# Side chains at a nanobody interface with a DUF7674 protein

The target was a DUF7674 domain-containing protein from Bacillales: MMNLIYKNIVQEMLKIIPQLLPFYEKELEDLWIKEGEIPPHVAFGNILNPFLMNQLQKQQLTIEDEQLLVRIFIFLENMALSNDVEIRNVVCVTVMARIGDDINVLKNALKYVGNETRRLSREVETLYGRKVNLNILQ

The starting binder was a nanobody (VHH) of 118 residues: ELQLVESGGGLVQAGGSLTVSCAASGRIFSNADMGWSRQAPGKERELVAVIFLGGHIKYADTVKGRFTISRDNAKNTLYLQMNSLKPEDTAMYYCAAAIISDPIKLYWGQGTQVTVSG

This is the structural model for those sequences.
Amino acid sequence: MMNLIYKNIVQEMLKIIPQLLPFYEKELEDLWIKEGEIPPHVAFGNILNPFLMNQLQKQQLTIEDEQLLVRIFIFLENMALSNDVEIRNVVCVTVMARIGDDINVLKNALKYVGNETRRLSREVETLYGRKVNLNILQ
Amino acid sequence: ELQLVESGGGLVQAGGSLTVSCAASGRIFSNADMGWSRQAPGKERELVAVIFLGGHIKYADTVKGRFTISRDNAKNTLYLQMNSLKPEDTAMYYCAAAIISDPIKLYWGQGTQVTVSG
């Protein structure tokens, strides 16, 4: 298990999931023109989340799609296991909160989520009062 | 701590060529996406070219086929080779570096002027 540091989690995400590079490049477009900054939770929300929601909504997954989802959720589990609350919060309130917006996406994600990621998902669903989601996360 | 210094600007005739350079200090160069933007008088800054750490290159449509971005990691130097220059390419050219850390942010140089006459 890699020891993740909050200031490097976006760099680690892009190393592990190079399929995200086009999304990262698009997220940077405004920075080349205007002053601004992209904190890690925004980067995960704007780069990982759209990609992940699209993958989890596919009607048919190839073997490569399945292997990619496994790799993504192993990375998220490593973040969820971190001693750093800032890293756990990205999993909880940025990634799993977004997945929980669509109960069918959440159901599809359950095949891949690790134990600690699942616990954080229950935590954010409790915070948001989404009781139907909590029933499927038991 | 990150320093970016552009050089190589100047006056050139339309149809001519020019190379501008950007020297970066420190070890940050090899961990940054690097790019060029430009700003003509009275206009907004626009992206010219970017070379990402993974090697992918993106150009503005207005310069595709005429401009080439490259990097020399051993010299910590970014280059922009500009061919078939037009008066519309007249601008201050800025080097930029994006470092992936908390937060992601661009660092800018002071610029080098390119003027295309004719």

The site on the target combined helices and loops. The helical part offered the hydrophobic side chains of Val10, Leu28 and Leu31, the aromatic rings of Tyr24 and Trp32, and the acidic Glu25 and Glu29. The loops contributed Tyr6, Lys7 and the stretch from Lys34 to Pro39.

The starting nanobody met this surface with its framework as well as its three complementarity-determining regions (CDRs). Its Leu47, Val50, Ala96, Ala98, Leu106 and Trp108 gathered around target Trp32, while CDR3 made backbone hydrogen bonds with target Lys7 and Ile38. Residues are numbered sequentially along each chain, without an antibody numbering scheme.

All structures and binding outcomes here were predicted by computer, and none was measured. Each mutant was made from, and compared with, the best design up to that point, called the template.

## 1. Alanine 98 to phenylalanine

Computed binding was about the same after mutation of alanine 98 to phenylalanine in CDR3. The alanine's methyl group had rested against target Trp32. Phenylalanine added a bulky ring that could in principle pack with a tryptophan, but the mutant's placement was too uncertain to show how it was accommodated. The starting design remained the template.

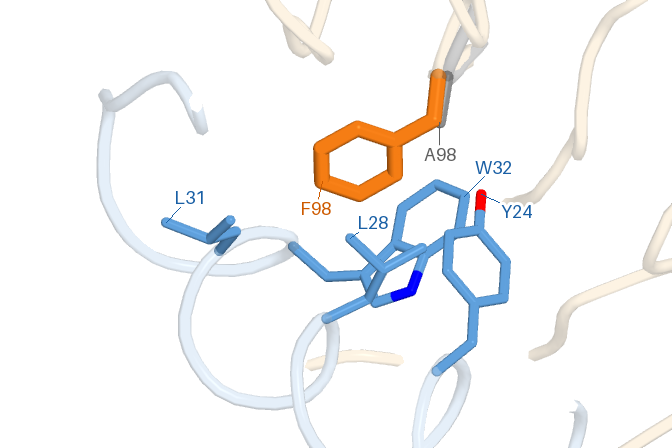
Alanine 98 to phenylalanine, with the old side chain in gray, the new one in orange, and target Tyr24, Leu28, Leu31 and Trp32 in blue. The close-ups each come from a single predicted structure, whose polar contacts are dashed; the text counts only contacts that most of the models share.

## 2. Glycine 35 to methionine

Following mutation of glycine 35 to methionine in CDR1, predicted binding was reduced. The glycine had only grazed target Trp32, and no reliable structure emerged for the mutant. Because glycine has no side chain, it can serve an interface simply by leaving room, and methionine may have taken up space that the tryptophan needed. The mutation was dropped.

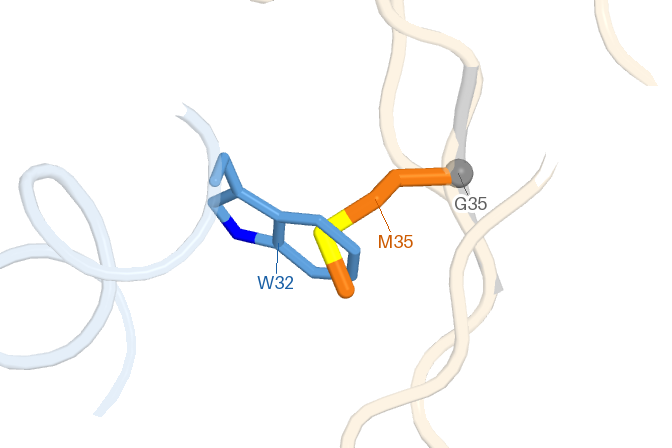
Glycine 35 to methionine, overlaid on the template's pose beside target Trp32.

## 3. Alanine 96 to tryptophan

For the alanine 96 to tryptophan mutant, binding was expected to deteriorate. This CDR3 alanine had also lain against target Trp32. The new contacts could not be assigned with confidence, but exchanging a methyl group for the largest side chain plausibly crowded the target's own ring. The template kept its alanine.

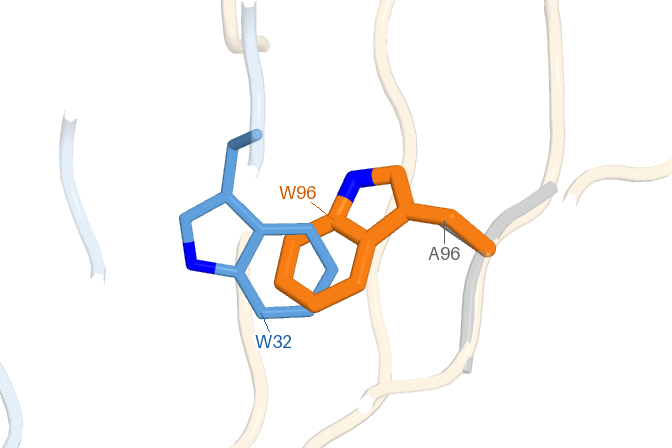
Alanine 96 to tryptophan, superimposed on the template's pose with target Trp32.

## 4. Isoleucine 104 to lysine

The predicted verdict on isoleucine 104 to lysine, in CDR3, was that it destabilized binding. The isoleucine had packed against target Ile38, and the two residues had also shared a backbone hydrogen bond. The mutant gave no trustworthy arrangement to inspect. A likely difficulty was the lysine's charge, which is costly to remove from water and place among hydrocarbon groups. Isoleucine was retained.

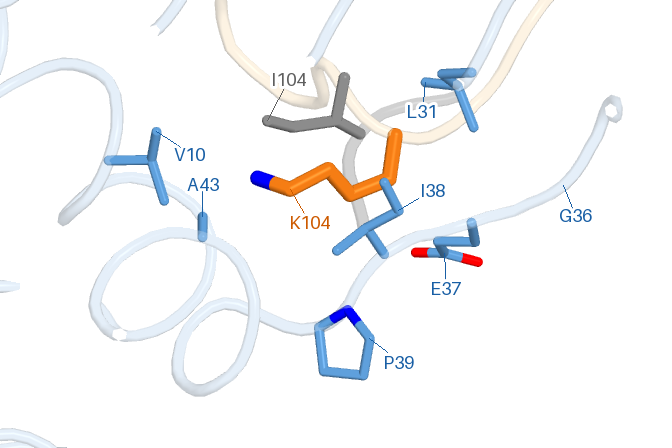
Isoleucine 104 to lysine, with target Val10, Leu31, Ala43 and the stretch from Gly36 to Pro39.

## 5. Leucine 106 to valine

Per the model, mutation of leucine 106 to valine moved binding far above that of the template. At this CDR3 position, both side chains packed against target Leu31 and Trp32. The difference appeared elsewhere, as the binder's framework Trp108 gained contact with target Ile33.

Valine is a carbon smaller than leucine and branches closer to the backbone. It may have let the surfaces settle together more closely while still supplying hydrophobic contact, an example of why a mutation's neighbors deserve inspection too. This mutant became the template.

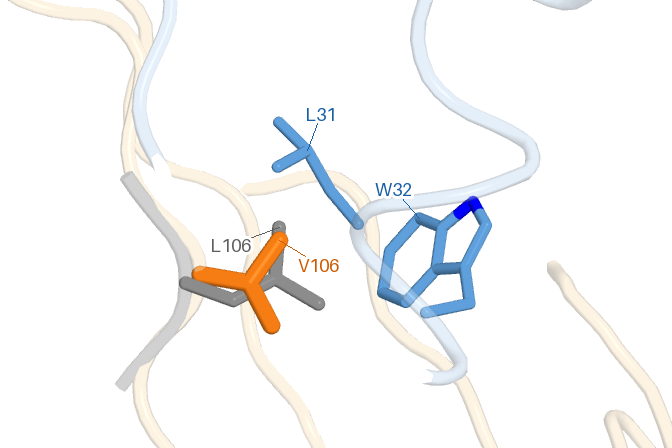
Leucine 106 to valine, next to target Leu31 and Trp32.

## 6. Valine 106 to alanine

Following mutation of valine 106 to alanine, the modelled complex showed impaired binding. Alanine still touched target Leu31 but no longer reached Trp32, and the binder's Ser37 lost its hydrogen bond to the backbone of that tryptophan. Read alongside the previous mutant, this suggested a preferred size, with leucine too long for the best fit and alanine too short to span both target residues. Val106 stayed in the template.

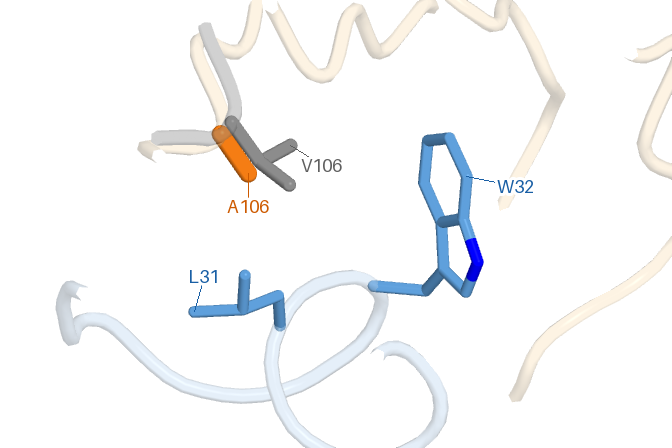
Valine 106 to alanine, shown with target Leu31 and Trp32.

## 7. Aspartate 33 to glutamate

Weaker binding was computed for aspartate 33 to glutamate in CDR1. The aspartate had packed against target Tyr24 and Trp32 and formed a hydrogen bond with the tyrosine. Glutamate preserved the packing but lost the bond. Hydrogen bonds depend on distance and angle, so the extra methylene group probably carried the carboxylate out of position even though the charge was unchanged. The mutation was not kept.

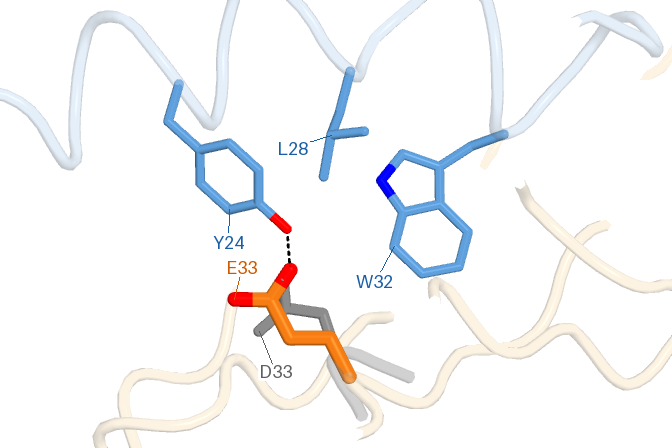
Aspartate 33 to glutamate, near target Tyr24, Leu28 and Trp32.

## 8. Valine 50 to tyrosine

After mutation of valine 50 to tyrosine in CDR2, predicted binding was greatly reduced. The valine had formed part of the hydrophobic lining around target Trp32. The mutant could not be placed with any certainty, but a long, rigid phenol group may have obstructed the space that the compact valine had bordered. The template was unchanged.

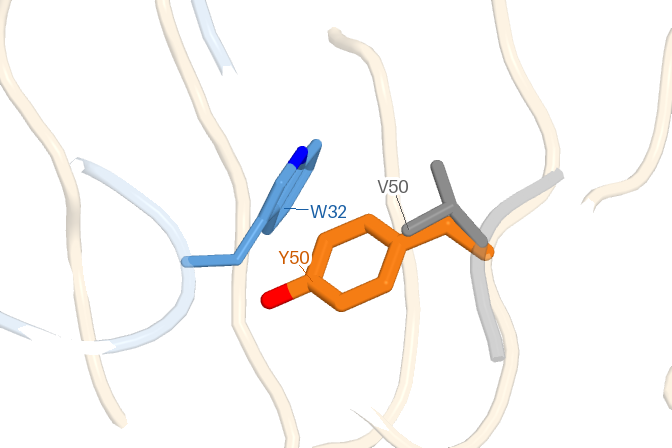
Valine 50 to tyrosine, laid over the template's pose with target Trp32.

## 9. Glycine 35 to tyrosine

For the glycine 35 to tyrosine mutant, binding was expected to deteriorate sharply. The glycine's contact with target Trp32 had been marginal, and again its replacement yielded no dependable structure. A flexible methionine and an aromatic tyrosine had now both fared worse here, which supported the inference that this CDR1 position had little room for bulk. Gly35 was retained.

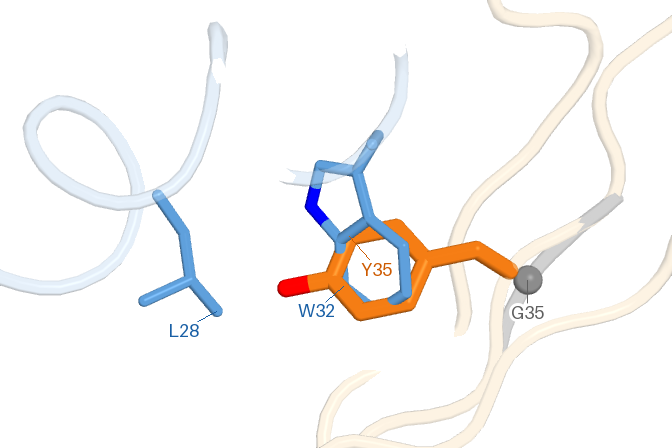
Glycine 35 to tyrosine, overlaid on the template's pose near target Leu28 and Trp32.

## 10. Proline 103 to serine

Mutation of proline 103 to serine, in CDR3, was predicted to be stabilizing for binding. The proline had touched target Glu37 and Ile38, whereas serine touched only Glu37. The binder's Asp33 also stopped packing against target Tyr24, although their hydrogen bond survived.

These losses did not explain the gain. One possibility was that removing the proline ring, which restricts the backbone, allowed the loop a more favorable shape. The mutant, carrying both Ser103 and Val106, became the template.

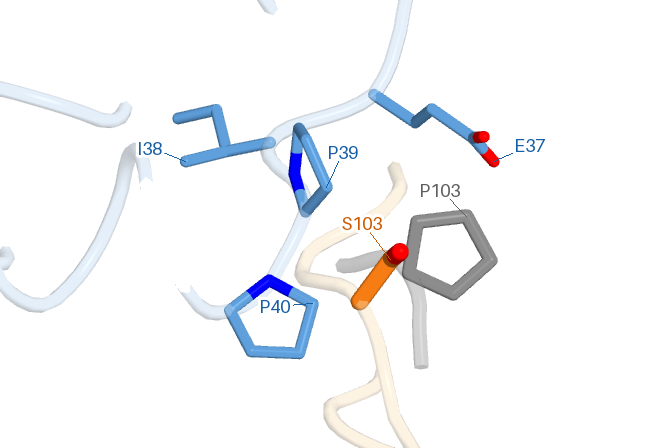
Proline 103 to serine, alongside target Glu37, Ile38, Pro39 and Pro40.

## 11. Isoleucine 104 to tryptophan

Per the model, binding moved steeply downward after mutation of isoleucine 104 to tryptophan. In this template the isoleucine nestled among target Val10, Tyr24 and Ile38 and kept its backbone hydrogen bond with Ile38. The mutant's geometry was unresolved. Tryptophan is largely hydrophobic, but its broad, flat rings probably fitted poorly where a smaller aliphatic group had sat. The mutation was discarded.

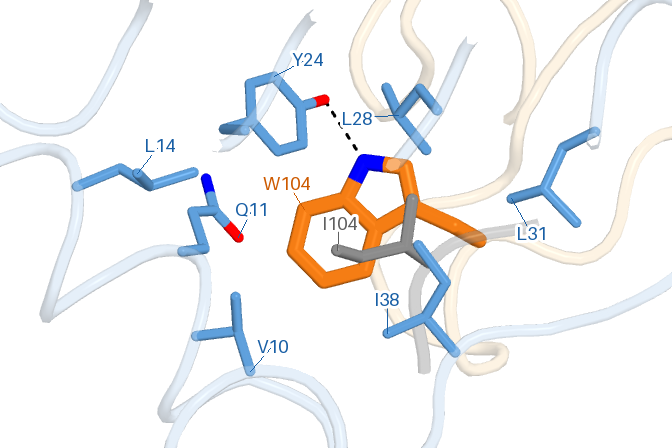
Isoleucine 104 to tryptophan, among target residues including Val10, Tyr24, Leu28 and Ile38.

## 12. Isoleucine 104 to leucine

Following mutation of isoleucine 104 to leucine, the complex showed poorer predicted binding. Leucine kept the packing with target Tyr24 and Ile38 and the backbone bond to Ile38, but it left Val10 and reached Leu28 and Leu31. Elsewhere, binder Ile100 lost contact with target Tyr24, and binder Asp102 lost its backbone hydrogen bond with target Lys7.

Leucine and isoleucine are isomers, so moving a branch was apparently enough to disturb neighboring parts of CDR3. Together with the lysine and tryptophan mutants, this suggested that the position depended on shape as well as hydrophobicity. The template kept Ile104.

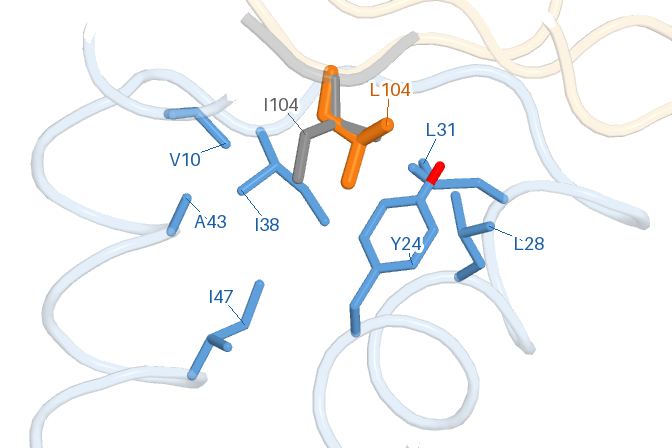
Isoleucine 104 to leucine, with surrounding target residues including Val10, Tyr24, Leu28, Leu31 and Ile38.

## 13. Phenylalanine 52 to glutamate

Much weaker binding was computed for phenylalanine 52 to glutamate in CDR2. The phenylalanine ring had lain against target Glu25. The mutation removed that packing surface and introduced a negative charge near an acidic residue. Repulsion was therefore a reasonable explanation, although there was no reliable mutant structure to confirm it. Phenylalanine remained in place.

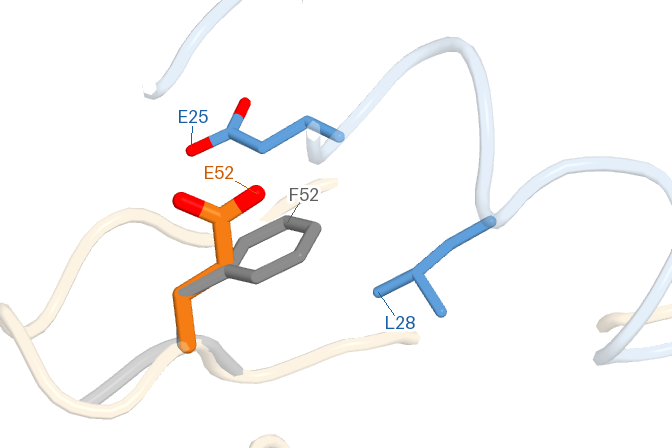
Phenylalanine 52 to glutamate, superimposed on the template's pose with target Glu25 and Leu28.

## 14. Lysine 105 to tyrosine

Following mutation of lysine 105 to tyrosine in CDR3, modelled binding was severely reduced. The lysine had packed against target Glu37, while the tyrosine's contacts could not be established. A flexible, positively charged side chain may have suited this acidic target loop even without a salt bridge, and tyrosine offered neither the charge nor as much flexibility. The mutation was not carried forward.

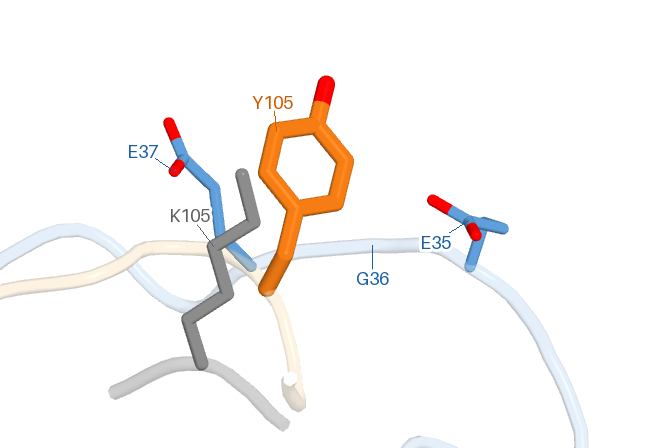
Lysine 105 to tyrosine, laid over the template's pose beside target Glu35, Gly36 and Glu37.

## 15. Isoleucine 100 to methionine

For the isoleucine 100 to methionine mutant, binding was expected to worsen. Both side chains at this CDR3 position contacted target Val10, Gln11 and Tyr24. However, binder Asp102 lost its packing and backbone hydrogen bond with target Lys7, and binder Ile104 lost contact with target Val10. The stiffer, branched isoleucine may have helped hold the loop in a shape that served those neighbors. The template stayed as it was.

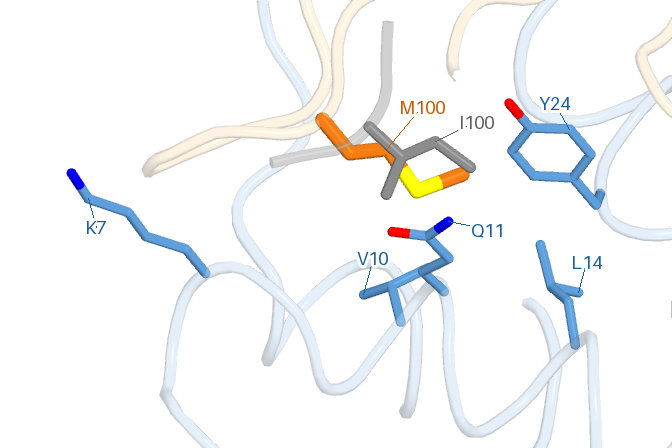
Isoleucine 100 to methionine, with target Lys7, Val10, Gln11, Leu14 and Tyr24.

## The best design and what the target favored

The best design of the series was mutant 10: ELQLVESGGGLVQAGGSLTVSCAASGRIFSNADMGWSRQAPGKERELVAVIFLGGHIKYADTVKGRFTISRDNAKNTLYLQMNSLKPEDTAMYYCAAAIISDSIKVYWGQGTQVTVSG

It differed from the start by leucine 106 to valine and proline 103 to serine. Its predicted binding was far better than that of the starting nanobody, and its interface was modelled with confidence.

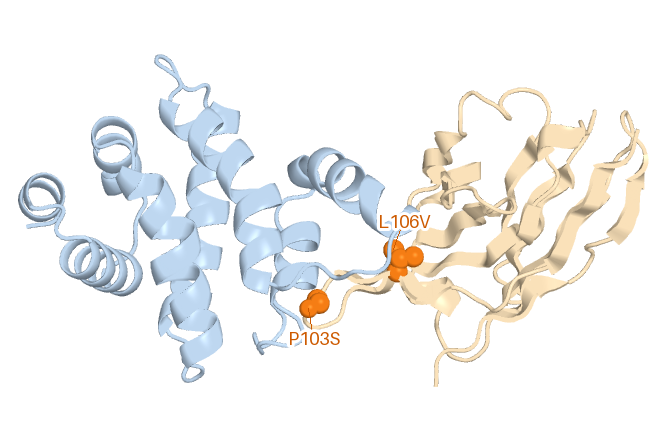
The whole final complex, with the target in pale blue, the binder in pale orange, and the side chains of binder Ser103 and Val106 as orange spheres.

The predictions favored a closely fitted hydrophobic cradle for target Trp32, formed by binder Leu47, Val50, Ala96, Ala98, Val106 and Trp108, with Ser37 hydrogen-bonded to the tryptophan's backbone. Small residues were preferred at binder positions 35, 50 and 96, although position 98 tolerated phenylalanine. At 106, valine did better than either leucine or alanine.

Along the binder's CDR3, the predictions favored isoleucine at 100 and 104, packed against target Val10 and Tyr24, together with backbone hydrogen bonds from binder Asp102 to target Lys7 and from binder Ile104 to target Ile38. Serine was preferred to proline at 103. The target's polar groups were better matched by binder Asp33 bonding to Tyr24, binder Phe52 against Glu25, and binder Lys105 beside Glu37 than by the replacements tried.

The changes to avoid, on these predictions, were added bulk at binder positions 35, 50 and 96, an acid at 52, a charged or aromatic residue at 104, and tyrosine in place of the lysine at 105. Even conservative swaps at 33, 100 and 104 were disfavored, each keeping much of the local packing while giving up a hydrogen bond to the target.